The target was a PBP domain-containing protein from Acidobacteriota, possibly one domain of a longer chain. The binder was a minibinder of 68 residues. Every structure and every outcome described here was computed, and none has been checked at the bench.

Target sequence: MLATICVLGALISTSAAKDVALISNKNTSVPSMGLSDVVKVCKGQMGHWPDGKPVTIIMRQPGSAEMRVVEEKIYALSSQEVRELITSANHSRSDRPAIILGGSDEEVIRKVESMPGAVGLVDVYSITGAVSVVKIGGKLPLESGYPLHGN

Starting binder sequence: SKEAQMRSLRRQMRAVRVFFIQELRNIGAEARNDEDFTPEIGRRKTREVFGKYIPMFIDILTQMAALL

In silico complex, binder last:
Amino acid sequence: MLATICVLGALISTSAAKDVALISNKNTSVPSMGLSDVVKVCKGQMGHWPDGKPVTIIMRQPGSAEMRVVEEKIYALSSQEVRELITSANHSRSDRPAIILGGSDEEVIRKVESMPGAVGLVDVYSITGAVSVVKIGGKLPLESGYPLHGN
Amino acid sequence: SKEAQMRSLRRQMRAVRVFFIQELRNIGAEARNDEDFTPEIGRRKTREVFGKYIPMFIDILTQMAALL
Repeated sequence: MLATICVLGALISTSAAKDVALISNKNTSVPSMGLSDVVKVCKGQMGHWPDGKPVTIIMRQPGSAEMRVVEEKIYALSSQEVRELITSANHSRSDRPAIILGGSDEEVIRKVESMPGAVGLVDVYSITGAVSVVKIGGKLPLESGYPLHGN
Repeated sequence: SKEAQMRSLRRQMRAVRVFFIQELRNIGAEARNDEDFTPEIGRRKTREVFGKYIPMFIDILTQMAALL
């Protein structure tokens, strides 16, 4: 118990760390996801959840500070290449866009909350009780080994 | 500034609270959906969730108190 306190306190105290949370609509059963599944979602390569709801991900603008971790850890592409990928992914969709860009973390959260099947990427400190937080590889943000961790 | 630091700590508290509540709800869902789930498993998982998150709450509150 005491050792856990020290470790967790130290991790929280490192304010330079930037984790990006994957959030979901509270009424959608998002299955267990590894990083490779998140990559597929972010590339528009996952059309529907097992329950049949269409998969849409809401994220911030490529090239923004908020997207740095995502561009590095998910895409491994330049911001311009990410913008082109988004256009292509959305062109392939007939119903809802695969990827929607939000102008703020608050907008991302609102869209996720309102759209069945939607997930979103926001700064960990922007999350509220309006949405669920999806574990990636069994990890939540702020845990050691969380994949969407920036410095 | 003290104001910016307090705002950051409030956001951290909110995030940790969201994780804490969600983990407790997950234990409840397991209890309903897993026929092998025993009361002792439930007590153990609950202790683990509290053991992880109570120290984080205390740390954040200590930092807030230092700003007053």

In its modelled pose, the starting binder laid its first helix across a patch built from the end of a target helix (Val124 to Ser126), the loop after it (Ile127 to Gly129), a strand (Ser132 and Val133) and a second loop (Leu140 to Glu143). Binder Phe19 sat at the centre, against target Val124, Ile127, Val133, Leu140, Pro141 and Leu142. Around it, binder Gln12 packed on target Tyr125, Ala15 on Ile127, and Val18 on Ile127 and Thr128. Binder Arg14 and Gln22 hydrogen-bonded to the target backbone at Ile127 and Val133. Two salt bridges flanked the patch: binder Glu23 with target Lys135, and Lys52, from the second helix, with target Glu143. Binder Arg25 lay near target Lys26, a pairing of like charges. This design was the first parent sequence.

Mutant 1: Glu23Arg and Lys52Asn

Adding Glu23Arg and Lys52Asn to the binder was predicted to make binding much weaker, and the parent sequence was kept. In the parent, Glu23 paired with target Lys135 and packed on Leu140, while Lys52 paired with target Glu143. The mutant gave no reliable pose, so its new contacts cannot be described. A likely reason is charge: arginine would repel Lys135, and asparagine cannot form a salt bridge with Glu143.

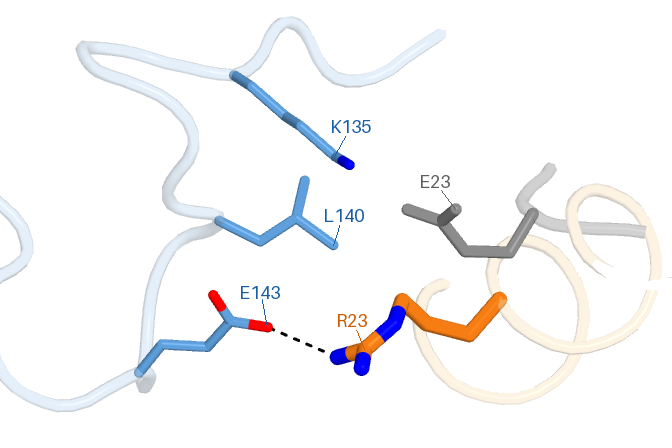
Close-up of Glu23Arg near target Lys135, Leu140 and Glu143, with the old side chain in gray, the new one in orange and the target's residues in blue. These views use one predicted model apiece and draw its polar contacts as dashes; the text goes by what most predictions agree on, which may be fewer bonds.

Mutant 2: Arg14His, Ala15Tyr and Lys52Tyr

Under Arg14His, Ala15Tyr and Lys52Tyr, predicted affinity for the target went down by a large margin, and the parent sequence stayed in place. Arg14 had hydrogen-bonded to the backbone of target Ile127 and packed on Thr128, Ala15 had packed on Ile127, and Lys52 had held Glu143. The model could not place the mutant with confidence. Tyrosine is far bulkier than alanine, which may have been too much for the close contact at position 15, but the three mutations were not separated.

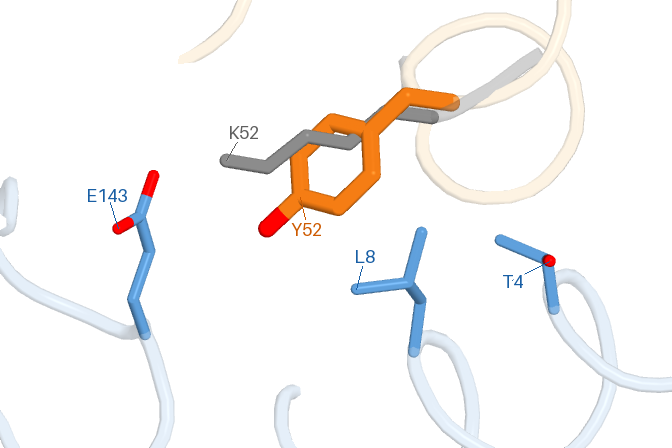
Close-up of Lys52Tyr, with the variant laid onto the earlier design's pose, near target Thr4, Leu8 and Glu143.

Mutant 3: Gln22Arg and Asp59Val

Once Gln22Arg and Asp59Val were made, the binder was expected to grip the target far more loosely than the parent sequence, which was therefore retained. Gln22 had packed on target Val133 and hydrogen-bonded to its backbone; Asp59, on the second helix, had only grazed target Ile12 and Ser13. No dependable interface emerged for the mutant. Gln22 had the more substantial contacts to lose, and arginine's greater size and positive charge may have suited that spot poorly.

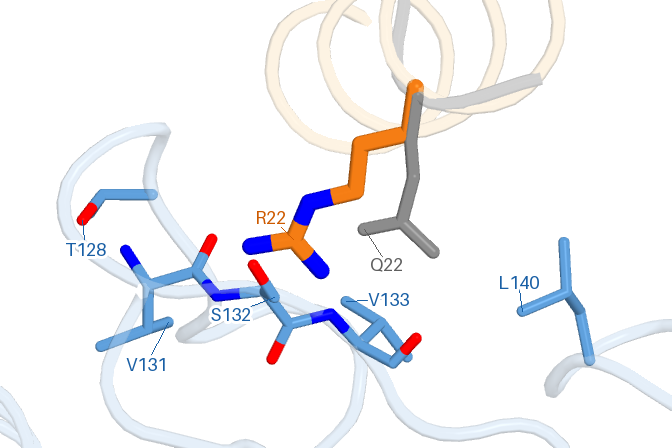
Close-up of Gln22Arg, with the variant laid onto the earlier design's pose, near target Thr128, Val131, Ser132, Val133 and Leu140.

Mutant 4: Arg14Leu, Glu23Asp and Tyr53Leu

The variant with Arg14Leu, Glu23Asp and Tyr53Leu, set against the parent sequence, was predicted to be a much weaker binder of the target, and it was not carried forward. Arg14 had bonded to the backbone of Ile127, Glu23 had paired with Lys135, and Tyr53 had made slight contact with target Leu140 and Glu143. The mutant's pose was too uncertain to read. Leucine has no polar group with which to replace arginine's hydrogen bond, which may have contributed. Aspartate kept the negative charge but is shorter than glutamate; its own effect remained unknown.

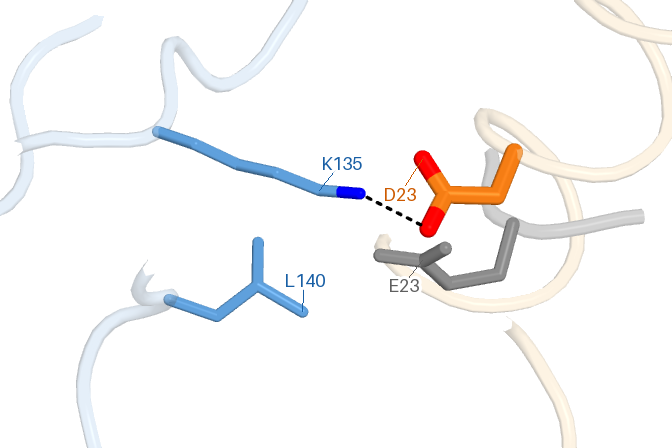
Close-up of Glu23Asp near target Lys135 and Leu140.

Mutant 5: Arg14Asn and Phe19Leu

Of the two, the parent sequence and the variant with Arg14Asn and Phe19Leu, the better binder of the target was predicted to be the variant, by a large margin. It became the new parent sequence. Asn14 kept the hydrogen bond to the backbone of target Ile127 but lost the packing on Thr128. Leu19 still packed on Ile127, Val133, Leu140, Pro141 and Leu142, giving up only Val124, and Gln22 gained packing on Ser132. Leucine, smaller than phenylalanine but still apolar, may have fitted this greasy pocket better, although the result belongs to the pair.

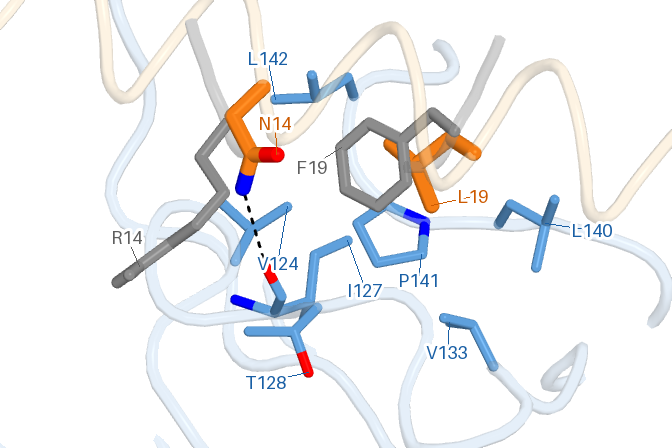
Close-up of Phe19Leu and Arg14Asn near target Val124, Ile127, Thr128, Val133, Leu140, Pro141 and Leu142.

Mutant 6: Arg11Ser, Val18Leu and Gln63His

The binder was altered by Arg11Ser, Val18Leu and Gln63His. Its predicted grip on the target was thereby left about as it was, and the parent sequence did not change. Arg11 had packed on target Tyr125 and hydrogen-bonded to its backbone and to Ser126; Ser11 merely brushed Tyr125. Leu18 packed on Ile127 and Thr128, just as Val18 had, and His63 picked up packing on target Ile12. The pose shifted, with Gln22 gaining Leu140 and Ala15 losing Ile127. Valine and leucine are both apolar, which fits the unchanged contacts at position 18.

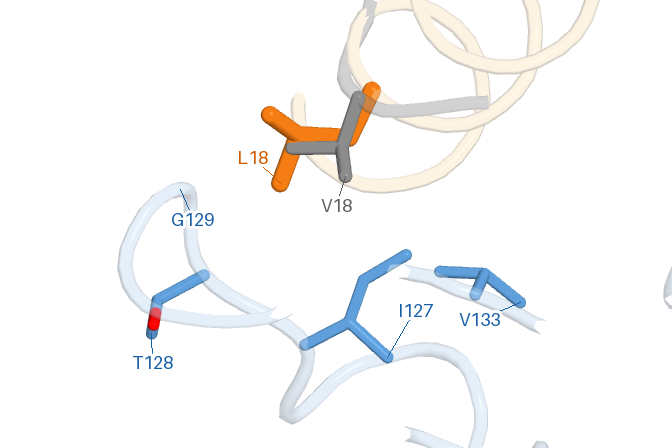
Close-up of Val18Leu near target Ile127, Thr128, Gly129 and Val133.

Mutant 7: Ser8Ile and Ala15Phe

Adding Ser8Ile and Ala15Phe to the binder was predicted to make binding much weaker, so the parent sequence was left as it stood. Position 8 had no steady contact with the target before or after. Phe15 kept Val124 and Ile127 and gained Pro141 and Leu142, but lost Tyr125. The pose also shifted, costing Arg11 its hydrogen bonds and Val18 its packing on Ile127. The large aromatic ring may have pushed the helix out of its earlier seat.

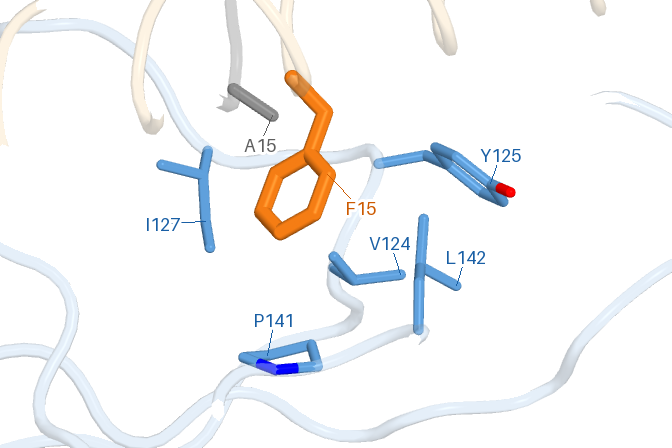
Close-up of Ala15Phe near target Val124, Tyr125, Ile127, Pro141 and Leu142.

Mutant 8: Arg11Asp, Asn14Arg and Glu35Lys

Under Arg11Asp, Asn14Arg and Glu35Lys, predicted affinity for the target went up, and this mutant became the parent sequence. Arg14, restored, hydrogen-bonded to the backbone of both Tyr125 and Ile127, where Asn14 had reached only Ile127. Asp11 gave up Arg11's hydrogen bonds and kept a faint touch on Tyr125. Position 35, in a loop, met the target in neither version. The longer arginine side chain may explain the extra bond, but the gain cannot be assigned to any one mutation.

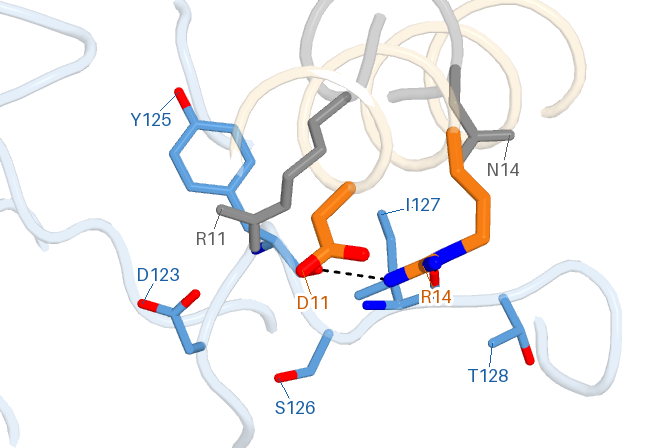
Close-up of Asn14Arg and Arg11Asp near target Asp123, Tyr125, Ser126, Ile127 and Thr128.

Mutant 9: Arg14Pro, Leu19Ser and Glu23Gln

Once Arg14Pro, Leu19Ser and Glu23Gln were made, the binder was expected to grip the target far more loosely than the parent sequence, which remained the reference. The parent had used Arg14 for two backbone hydrogen bonds, Leu19 for the apolar pocket, and Glu23 for Lys135 and Leu140, although Glu23 also lay near the like-charged Glu143. The mutant's binding pose could not be trusted. Serine is small and polar, so it probably filled the pocket poorly; the other two changes may have added to the loss.

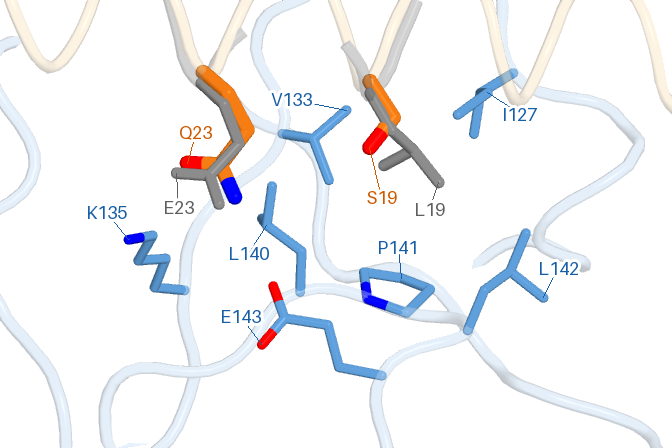
Close-up of Leu19Ser and Glu23Gln, with the variant laid onto the earlier design's pose, near target Ile127, Val133, Lys135, Leu140, Pro141, Leu142 and Glu143.

Mutant 10: Asn26Ala and Asp59Ala

The variant with Asn26Ala and Asp59Ala, set against the parent sequence, was predicted to be a roughly equivalent binder of the target, and the parent was retained. Asn26 had skimmed target Lys135 and Asp59 had skimmed Thr14; both alanines lost even that. Leu19 also lost its packing on Pro141, and Gln22 its packing on Ser132. The original side chains had little contact to lose, which probably explains the small effect.

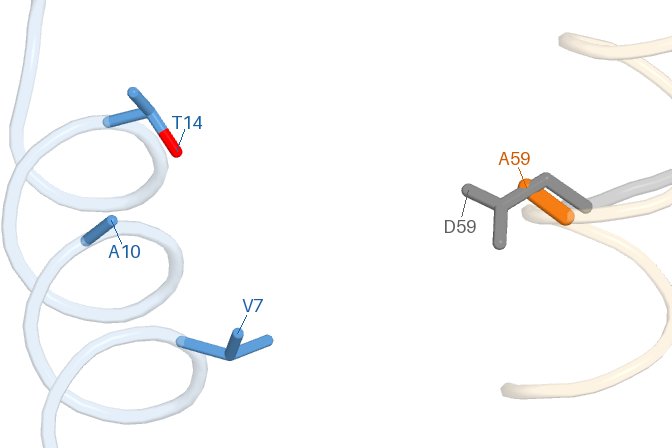
Close-up of Asp59Ala near target Val7, Ala10 and Thr14.

Mutant 11: Leu19Gln, Gln22Leu and Gln63Trp

Of the two, the parent sequence and the variant with Leu19Gln, Gln22Leu and Gln63Trp, the better binder of the target was predicted to be the parent, by a wide margin. The mutant settled in a different pose. Gln19 packed only on Leu142 and hydrogen-bonded to its backbone, Leu22 packed on Ile127 and Pro141, and Trp63 reached target Thr4 and Leu8. The first two mutations swapped polar and apolar side chains, which may have spoiled the match with the original site.

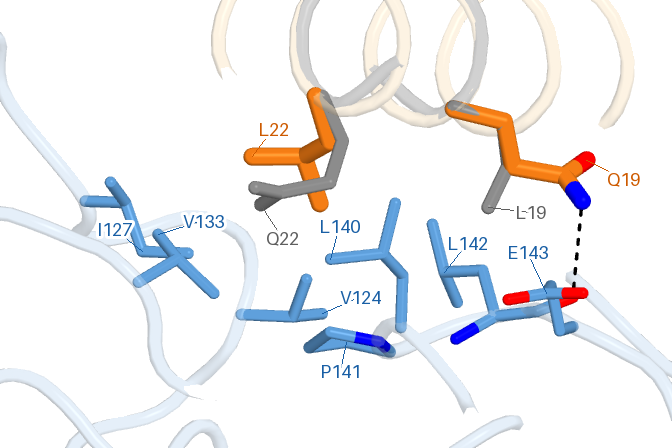
Close-up of Leu19Gln and Gln22Leu, with the old binder laid onto the new pose, near target Val124, Ile127, Val133, Leu140, Pro141, Leu142 and Glu143.

Mutant 12: Leu19Tyr and Met56Gln

The binder was altered by Leu19Tyr and Met56Gln. Its predicted grip on the target was thereby loosened severely, and the parent sequence stood. Leu19 had packed on five target residues, whereas Met56 had only lightly met Leu142. No trustworthy pose was found for the mutant. Tyrosine is larger than leucine and carries a polar hydroxyl, so it may have been a poor match for the apolar pocket.

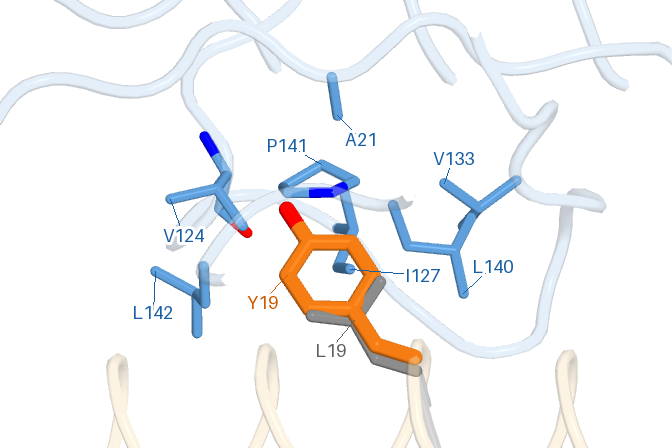
Close-up of Leu19Tyr, with the variant laid onto the earlier design's pose, near target Ala21, Val124, Ile127, Val133, Leu140, Pro141 and Leu142.

Mutant 13: Ala15Ile, Gln22Asn and Tyr53Ile

Adding Ala15Ile, Gln22Asn and Tyr53Ile to the binder was predicted to make binding much weaker, and the parent sequence was not replaced. Ile15 packed on more of the target than Ala15 had, adding Val124 and Leu142 to Tyr125 and Ile127. Asn22 kept all of Gln22's contacts, and Ile53 retained a slight touch on Leu140. Yet the pose shifted and Leu19 lost Leu140 and Leu142. Isoleucine's extra bulk may have displaced the helix, at Leu19's expense.

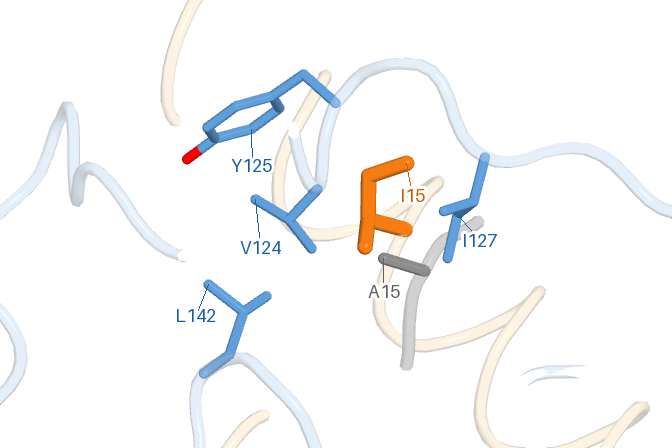
Close-up of Ala15Ile near target Val124, Tyr125, Ile127 and Leu142.

Mutant 14: Arg14Leu, Leu19Met and Gln22Tyr

Under Arg14Leu, Leu19Met and Gln22Tyr, predicted affinity for the target went down sharply, leaving the parent sequence unchanged. Leu14 lost both backbone hydrogen bonds and only touched Tyr125. Met19 gained Val124 but lost Ile127 and Val133, while Tyr22 kept Gln22's contacts. The pose shifted, and Gln12 lost Tyr125. Leucine's lack of a polar group accounts for the missing bonds at position 14 and may be part of the loss.

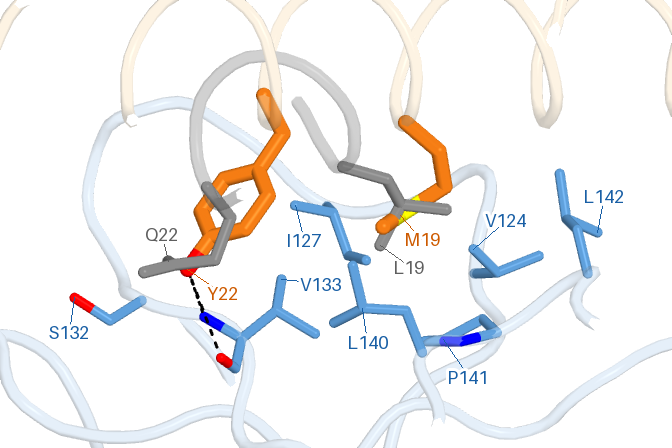
Close-up of Leu19Met and Gln22Tyr near target Val124, Ile127, Ser132, Val133, Leu140, Pro141 and Leu142.

Mutant 15: Glu23Met and Asn26His

Once Glu23Met and Asn26His were made, the binder was expected to grip the target far more loosely than the parent sequence, which was kept. Met23 still packed on Leu140 but lost the salt bridge with Lys135. His26 lost Asn26's faint contact with that same lysine. Methionine carries no charge, so the missing salt bridge is the likelier cause, though the pair was not split.

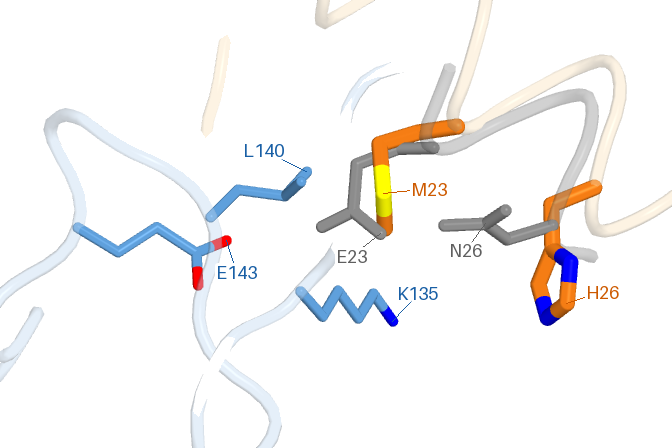
Close-up of Glu23Met and Asn26His near target Lys135, Leu140 and Glu143.

Mutant 16: Leu19Phe, Asn26Gln and Lys52Ile

The variant with Leu19Phe, Asn26Gln and Lys52Ile, set against the parent sequence, was predicted to be a much weaker binder of the target, and it was set aside. Phe19 kept all of Leu19's contacts and regained Val124. Ile52, however, had no steady contact where Lys52 had paired with Glu143, and Gln26 had none either. The uncharged isoleucine could not keep the salt bridge, which may have mattered, but the return of phenylalanine may have mattered too.

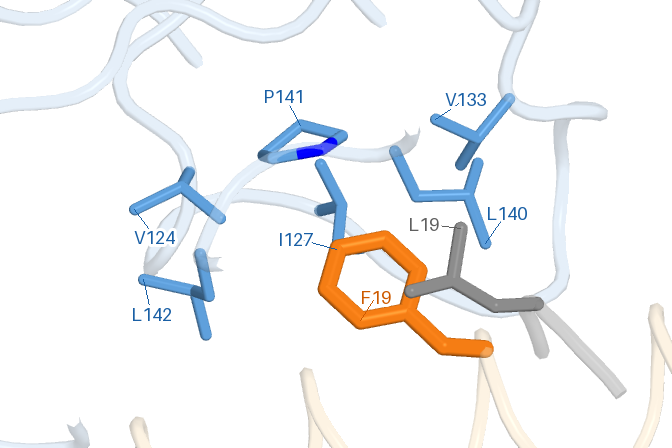
Close-up of Leu19Phe near target Val124, Ile127, Val133, Leu140, Pro141 and Leu142.

Mutant 17: Asp11Asn and Asp59Glu

Of the two, the parent sequence and the variant with Asp11Asn and Asp59Glu, the better binder of the target was predicted to be neither, and the parent sequence was kept. Asn11 brushed Tyr125 as Asp11 had, and Glu59 lost a marginal touch on Thr14. Gln22 also lost its packing on Ser132. Removing the charge at position 11 made little difference, probably because that side chain hardly met the target.

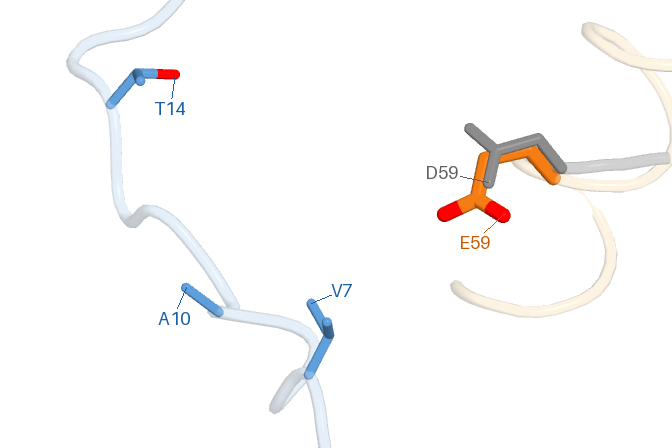
Close-up of Asp59Glu near target Val7, Ala10 and Thr14.

The final design

The best design overall was mutant 8, predicted to bind far better than the starting binder. It differed from the start by Arg11Asp, Phe19Leu and Glu35Lys, with arginine back at position 14.

Final binder sequence: SKEAQMRSLRDQMRAVRVLFIQELRNIGAEARNDKDFTPEIGRRKTREVFGKYIPMFIDILTQMAALL

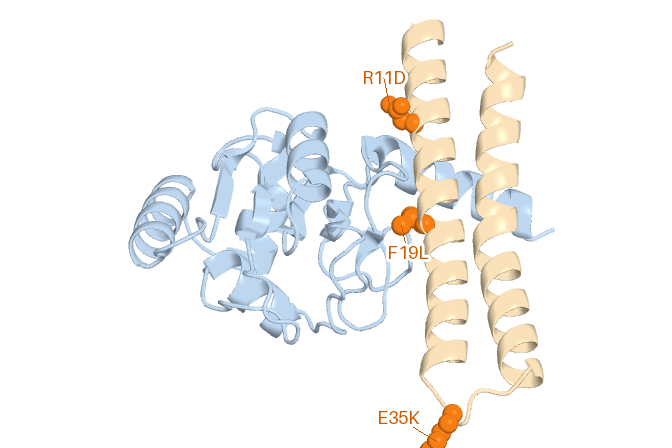
The whole final complex, with the target in pale blue, the binder in pale orange and the side chains that differ from the start shown as orange spheres.

What the target favors in a binder

The predictions favor a first helix with an apolar, medium-sized side chain at position 19, facing target Ile127, Val133, Leu140, Pro141 and Leu142. Leucine did best there; phenylalanine, tyrosine, methionine, serine and glutamine all appeared in weaker mutants, always with other mutations. Position 14 seems to need a polar side chain that can bond to the backbone around Ile127. Arginine and asparagine both did so, while histidine, leucine and proline came only in losing combinations.

Position 15 appears to call for something small: tyrosine, phenylalanine and isoleucine all accompanied large losses, even when contacts were added. Glutamine is the safest choice at position 22, although asparagine and tyrosine kept its contacts in mutants that still fell behind, so the contacts do not explain its value. Charge looks useful at the edges, with glutamate at 23 facing Lys135 and lysine at 52 facing Glu143; no replacement at either position came through well.

Other positions were more forgiving. Leucine replaced valine at 18 without apparent cost, and positions 11, 26 and 59 each accepted some changes. The pattern to avoid is bulk at 15, polarity at 19, or loss of the charges at 23 and 52. Because every mutant combined mutations, each of these lessons remains an inference.